# Exploring a minibinder's interface with a chorismate mutase domain

The starting design is a 75-residue helical minibinder that lies against its target, a chorismate mutase domain-containing protein from Bacillota, mainly through its second and fourth helices. All structures and binding outcomes here come from computation, not measurement.

Target: MEASRLDELRVNIDQLDEEIIALLAKRFQLTEEVGIYKAANKLTAQDPSRESKQFAKITKLASRNELNPEHATAIYRCLMDVVILRHKEIGRTYGQNNRIGQI

Starting design: MTYEELDQRAKQSGNEDAHLFAFAAQRLAEDDEELWNRMVRLILRVIENGDADAAGDGMDADDEDFIDRLWLFIQ

Folding the sequences together gives this model.
Amino acid sequence: MEASRLDELRVNIDQLDEEIIALLAKRFQLTEEVGIYKAANKLTAQDPSRESKQFAKITKLASRNELNPEHATAIYRCLMDVVILRHKEIGRTYGQNNRIGQI
Amino acid sequence: MTYEELDQRAKQSGNEDAHLFAFAAQRLAEDDEELWNRMVRLILRVIENGDADAAGDGMDADDEDFIDRLWLFIQ
């Protein structure tokens, strides 16, 4: 591959990485709101049955977009774990604030 | 049906997924009243049948896509 074509690929990848990060930020903003809602309504941060259905939908979405479903699953496993940890933290802090008033 | 009415129906059902679906639908529909009404009908079917996949006798492809969006939103 000629150097100018490699440079074009690098520029395109950099642009895609900016778009991916922006979309992740938007997604985390929305899941933050979901996490607060779960804490306020005493809903669980993680449910194996719900998670199973969610991965089934990720696999279907990956196939429709010609993304290897195994790659999509690996990426979303990490993404979901990050969100679940944040939801557990929100739930702990929410209950702590309700209990903590030092009185 | 308003969000508050749907939320109450979902809470009364004891179905946590329907509870979260109502919350998600409010945000996904925004100001689109037609989309909101369609999501309400779908969520009420989930409440009646107890499972979003089982809501699906007679669901068309668009209905399935909305349910998929709800599942992915409520992580």
């Amino acid at each position: 591959m000629e150097a100018s074509r490699l440079d074009e690929l690098r520029v395109n990848i950099d642009q895609l990485d900016e778009e991916i990060i922006a979309l992740l930020a938007k997604r985390f903003q929305l899941t933050e709101e979901v996490g607060i809602y779960k804490a306020a309504n005493k809903l669980t941060a993680q449910d194996p049955s719900r998670e199973s259905k969610q991965f089934a939908k990720i696999t279907k979405l990956a196939s429709r977009n010609e993304l290897n479903p195994e790659h999509a699953t690996a990426i979303y496993r990490c993404l979901m774990d990050v969100v679940i940890l944040r939801h557990k933290e929100i739930g702990r802090t929410y209950g702590q604030n309700n209990r903590i008033g030092q009185i | 049906m308003t969000y508050e009415e749907l939320d109450q129906r979902a809470k009364q059902s004891g179905n946590e997924d329907a509870h979260l679906f109502a919350f998600a639908a409010q945000r996904l529909a925004e100001d689109d009243e037609e989309l909101w009404n369609r999501m309400v009908r779908l969520i009420l079917r989930v409440i009646e049948n107890g499972d979003a996949d089982a809501a699906g006798d007679g669901m068309d492809a668009d209905d399935e896509d909305f349910i998929d969006r709800l599942w992915l939103f409520i992580q």

The binder's first two helices face target Tyr37 and its neighbours. Helix 4 runs along a positively charged stretch from target Arg50 to Arg64, and the binder's last residue reaches target Met80. Each trial makes replacements in the incumbent, the best design so far, and is compared with it.

## The tail and the Tyr37 face

What happens with D53E, F73R and Q75E together?

Result: Predicted affinity falls, and no reliable pose emerges. Binder Phe73 normally rests on target Leu30 and Val34, where a charged arginine probably fits poorly, though the loop and tail replacements may also contribute.

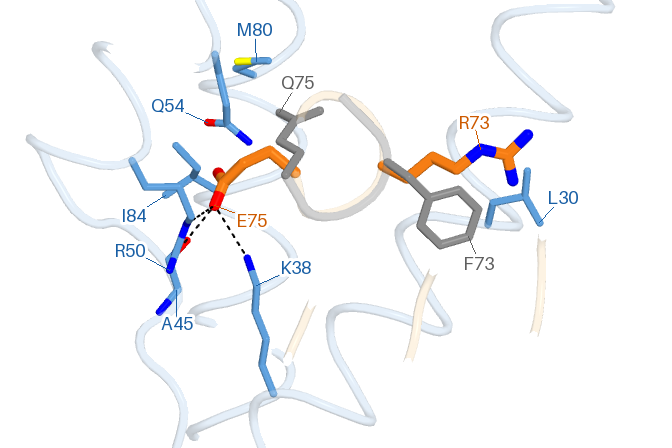
Q75E and F73R near target Leu30, Lys38 and Met80, with old side chains gray, new ones orange and target residues blue. Here and below, any dashes link polar atoms that lie close in one sampled model; the text counts only contacts that most of the models share.

How does the pair H19Q and Q75F fare?

Result: It is predicted to bind far better and becomes the incumbent. At the tail, Phe75 trades glutamine's hydrogen bonds for packing against target Arg27, Gln54, Tyr76, Leu79 and Met80. Binder Gln19 keeps histidine's contact with target Tyr37. Covering a partly hydrophobic pocket plausibly helps, but neither replacement is tested alone.

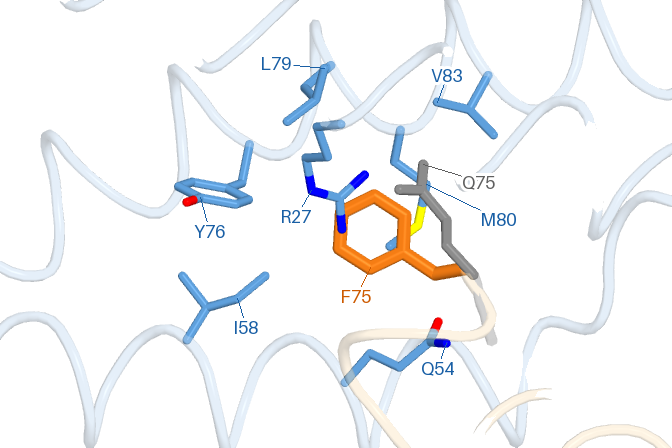
Q75F among target Arg27, Gln54, Tyr76, Leu79 and Met80.

What does D7E do in helix 1?

Result: Predicted affinity rises, and Glu7 is kept. The longer side chain retains the hydrogen bond to target Tyr37 and also lies against it, while binder Gln19 gains hydrogen bonds to target Tyr37 and Asn41.

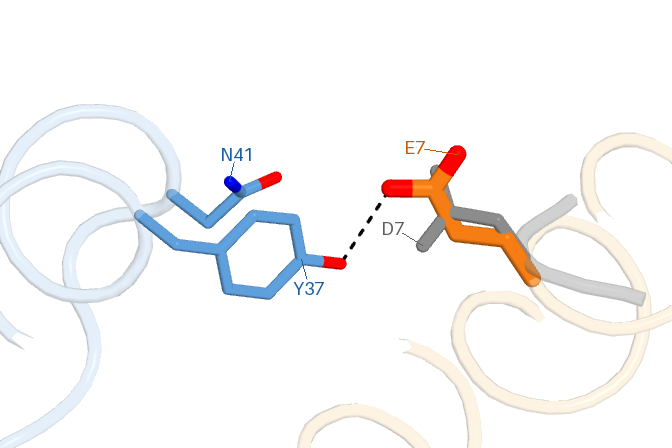
D7E beside target Tyr37 and Asn41.

What follows from Q19Y, F23G and D53E?

Result: The design underperforms badly in silico, with no dependable placement. Glycine removes the binder ring that covers target Glu33, Val34 and Tyr37, and may loosen helix 2. Losing Gln19 or lengthening Asp53, which pairs with target Lys53, could also matter.

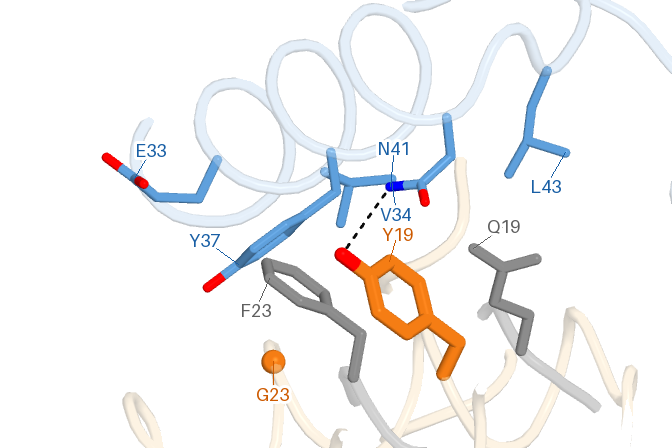
Q19Y and F23G facing target Glu33, Val34, Tyr37 and Asn41.

## Helix 2 and its neighbours

What is the effect of R27Y?

Result: This is a better predicted binder and the new incumbent. Binder position 27 exchanges a salt bridge with target Glu33 for packing on target Leu30, suggesting that an aromatic surface is worth more here than a charge pair.

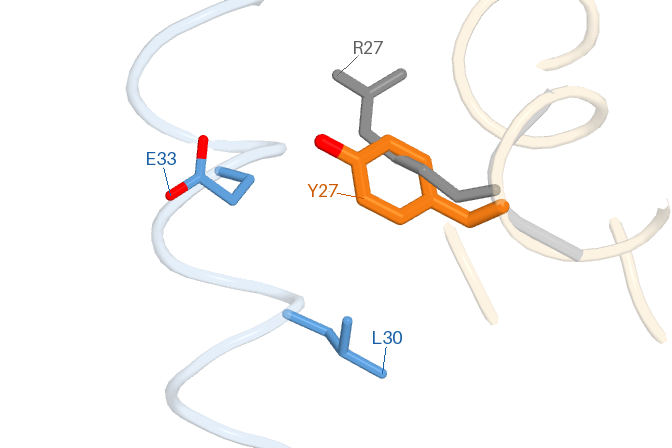
R27Y near target Leu30 and Glu33.

How do E7L, E16T and Q19I perform together?

Result: Predicted affinity falls steeply, leaving the pose uncertain. Leucine and isoleucine side chains cannot make the hydrogen bonds that Glu7 and Gln19 offer target Tyr37, and threonine lacks Glu16's charge opposite target Arg50. Their separate effects are unresolved.

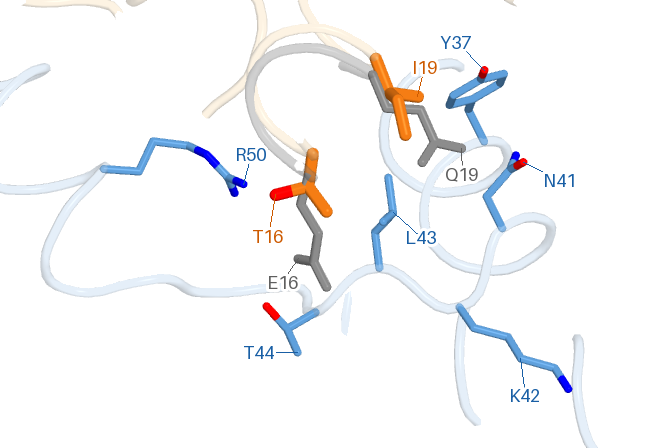
E16T and Q19I near target Tyr37, Asn41, Leu43 and Arg50.

What about F75L at the tail?

Result: Predicted affinity holds about level, so Phe75 stays. Leucine still touches target Gln54 but meets Val83 and Ile84 instead of Ile58, Tyr76 and Met80. The pocket seems to accept either hydrophobic shape.

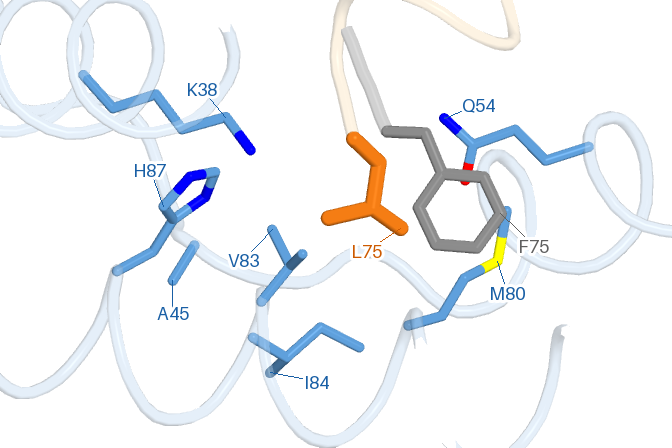
F75L among target Gln54, Met80, Val83 and Ile84.

What does the charge reversal D17K do?

Result: The design is predicted to bind worse. Binder Asp17 and Glu16 both lose their salt bridges to target Arg50, and lysine finds no lasting partner, as expected of a positive charge facing another.

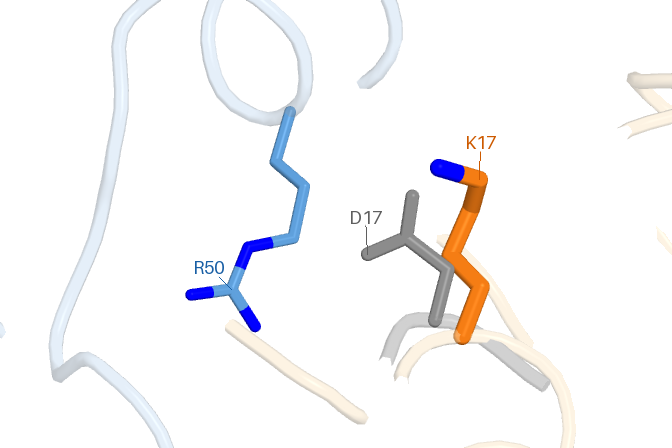
D17K opposite target Arg50.

What comes of E7D, a return to the starting residue?

Result: The prediction is essentially unchanged, and Glu7 remains. Aspartate still hydrogen-bonds to target Tyr37, although the packing there and Gln19's hydrogen bonds disappear. Glutamate's earlier advantage may depend on the rest of the design.

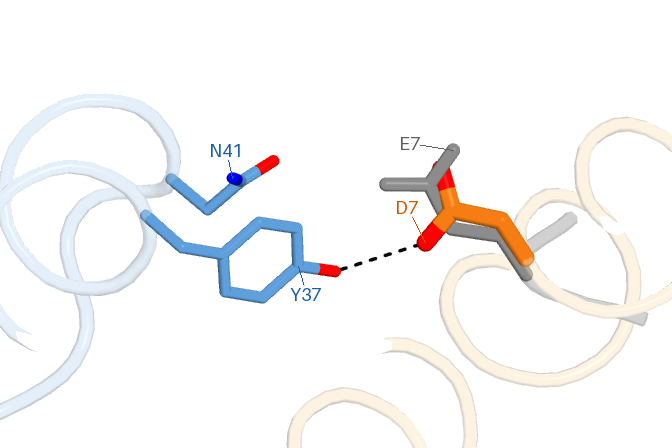
E7D beside target Tyr37 and Asn41.

## Aromatic contacts and polar edges

How do Q19Y, Y27L and I74Y fare as a set?

Result: They make a much poorer predicted binder. Tyr74 adds a hydrogen bond to target Arg50, but Tyr19 misses target Asn41, Leu27 only grazes the target, and binder Leu20 loses its packing on target Tyr37, Lys38 and Leu43. Helix 2 may be pushed out of place.

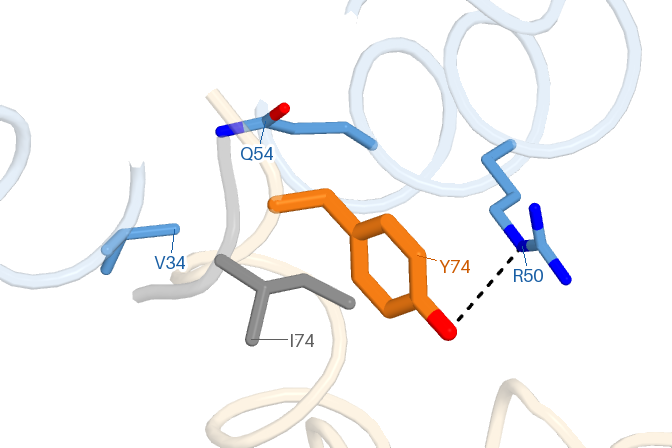
I74Y near target Val34, Arg50 and Gln54.

What changes with E33P and W71Y?

Result: The design performs about the same in silico and is not adopted. Binder position 33, in helix 3, makes no lasting target contact either way. Tyr71 reproduces tryptophan's packing on target Arg50, Lys53, Gln54 and Lys57, so a smaller ring appears sufficient.

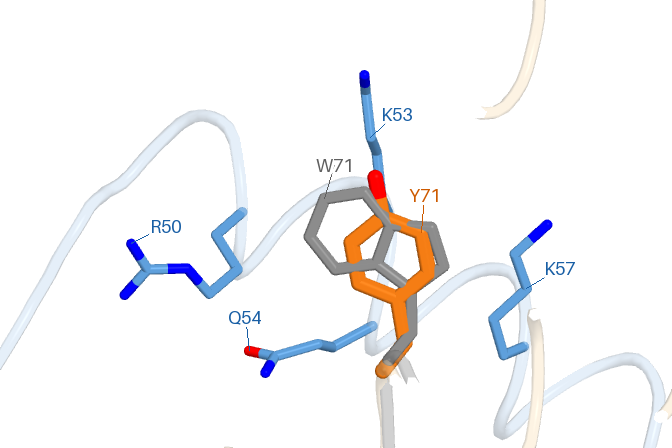
W71Y against target Arg50, Lys53, Gln54 and Lys57.

What does E7R do?

Result: Predicted affinity falls. Arginine hydrogen-bonds to target Asn41 instead of Tyr37, while binder Lys11 loses Asn41 and Gln19 loses Tyr37. The long, positive side chain seems to disrupt this polar network.

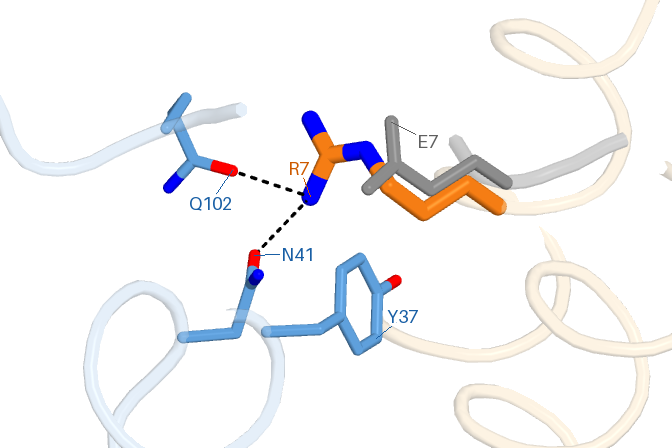
E7R near target Tyr37 and Asn41.

How do E7Q and Q19N compare with the incumbent?

Result: They underperform by a wide margin in silico. Both still hydrogen-bond to target Tyr37, but Gln7 no longer packs on it, and the shorter Asn19 lacks the bond to target Asn41. These modest contact changes do not fully explain the drop.

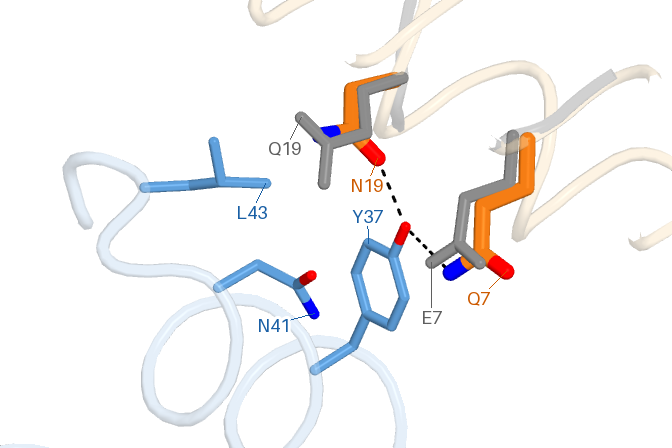
Q19N and E7Q around target Tyr37, Asn41 and Leu43.

What happens with K11E, F23M and Y27V?

Result: The variant is predicted to bind far worse. Binder positions 11 and 19 lose their hydrogen bonds to target Asn41, Met23 gives up target Glu33, and Val27 scarcely reaches target Leu30. Both thinner packing and lost polar contacts may be responsible.

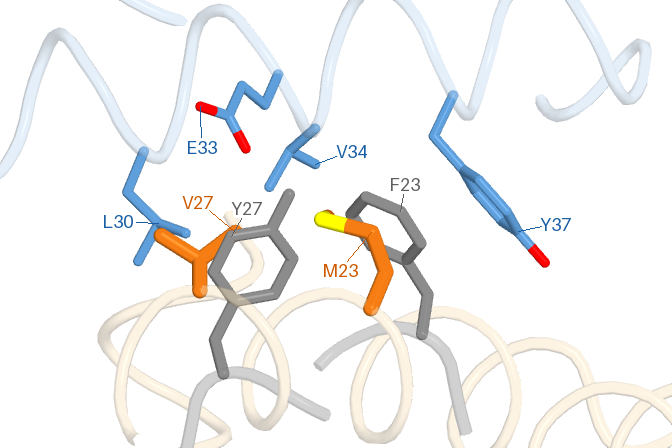
F23M and Y27V facing target Leu30, Glu33, Val34 and Tyr37.

What is the outcome of K11H, E16R and Q19D?

Result: Predicted affinity falls sharply, and the binder cannot be placed with confidence. Arg16 would bring a positive charge toward target Arg50, and the other replacements alter both binder partners of target Asn41. Any of the three could contribute.

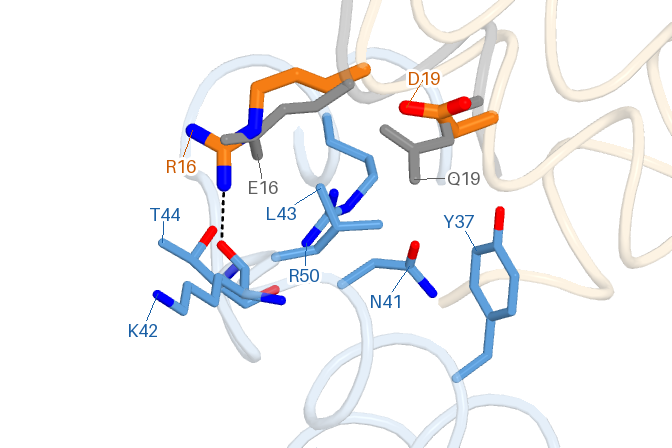
E16R and Q19D near target Tyr37, Asn41 and Arg50.

## Helix ends and outer positions

What does Y3S change in helix 1?

Result: Predicted affinity barely moves, and the incumbent stands. Binder Tyr3 only brushes target Tyr37, and serine has no lasting contact. Binder Lys11's hydrogen bond to target Asn41 also disappears without evident cost.

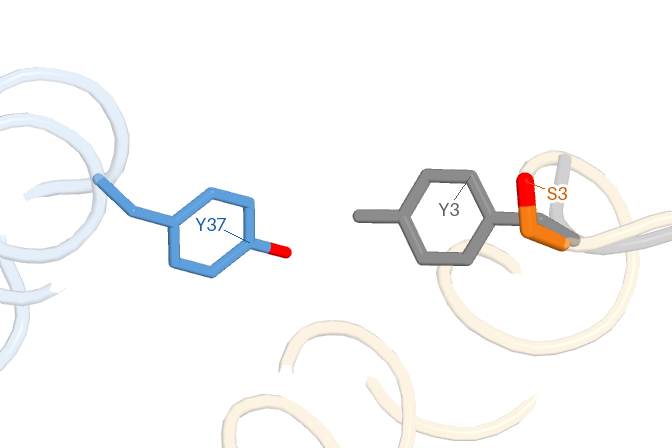
Y3S near target Tyr37.

How do E16T, V40A and D62A do together?

Result: They outperform the incumbent in silico and are carried forward. Thr16 still packs on target Leu43 and replaces the salt bridge to target Arg50 with a hydrogen bond. Binder positions 40 and 62 have no steady target contact, so the source of the gain is unclear. Evidently Thr16 can be accommodated, which shifts suspicion for the earlier E7L, E16T and Q19I loss toward the other two replacements.

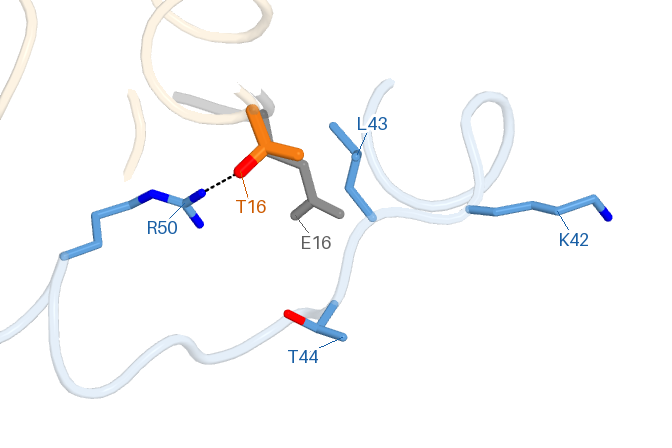
E16T near target Leu43, Thr44 and Arg50.

What follows from Y27R?

Result: It gives a poorer predicted binder. Tyr27, which now leans on target Glu33, gives way to a salt bridge with that residue. This agrees with R27Y: the ring is favored over arginine in both directions.

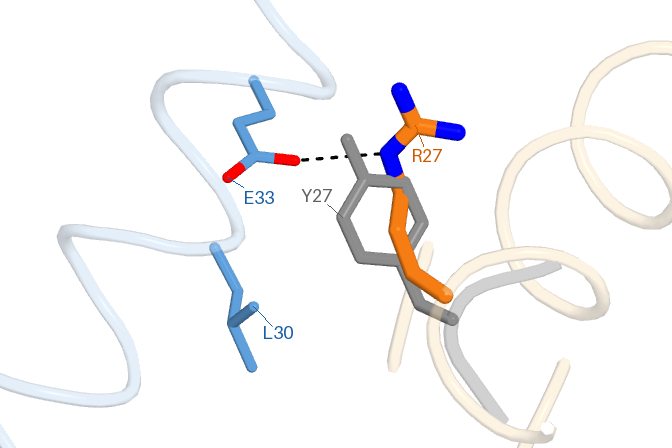
Y27R near target Leu30 and Glu33.

## What the target wants

The best design carries D7E, E16T, H19Q, R27Y, V40A, D62A and Q75F. It is predicted to bind far better than the start, with a confidently modelled interface.

Final design: MTYEELEQRAKQSGNTDAQLFAFAAQYLAEDDEELWNRMARLILRVIENGDADAAGDGMDAADEDFIDRLWLFIF

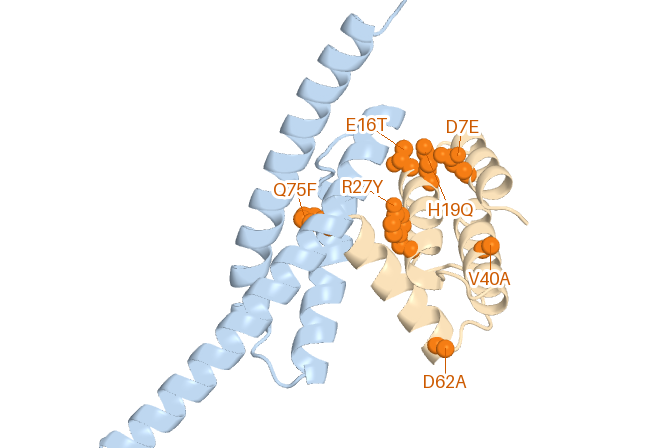
The final complex, with the target pale blue, the binder pale orange and side chains that differ from the start as orange spheres.

The predictions favor an acidic residue at binder position 7 and glutamine at 19, hydrogen-bonding around target Tyr37 and Asn41. Beside them, binder Leu20, Phe23, Tyr27 and Phe73 cover the target surface from Leu30 to Leu43. Position 71 accepts tryptophan or tyrosine, and position 75 phenylalanine or leucine.

Opposite target Arg50, the predictions favor Asp17 and accept threonine or glutamate at 16. Binder Asp51, Asp53, Asp65 and Asp68 complement target Lys53, Lys57, Lys60 and Arg64, though none is tested alone.

The clearest things to avoid are arginine at binder positions 7 and 27 and lysine at 17. Replacing Gln19, Phe23 or Phe73 also accompanies lower predicted affinity, but only ever in combination with other replacements.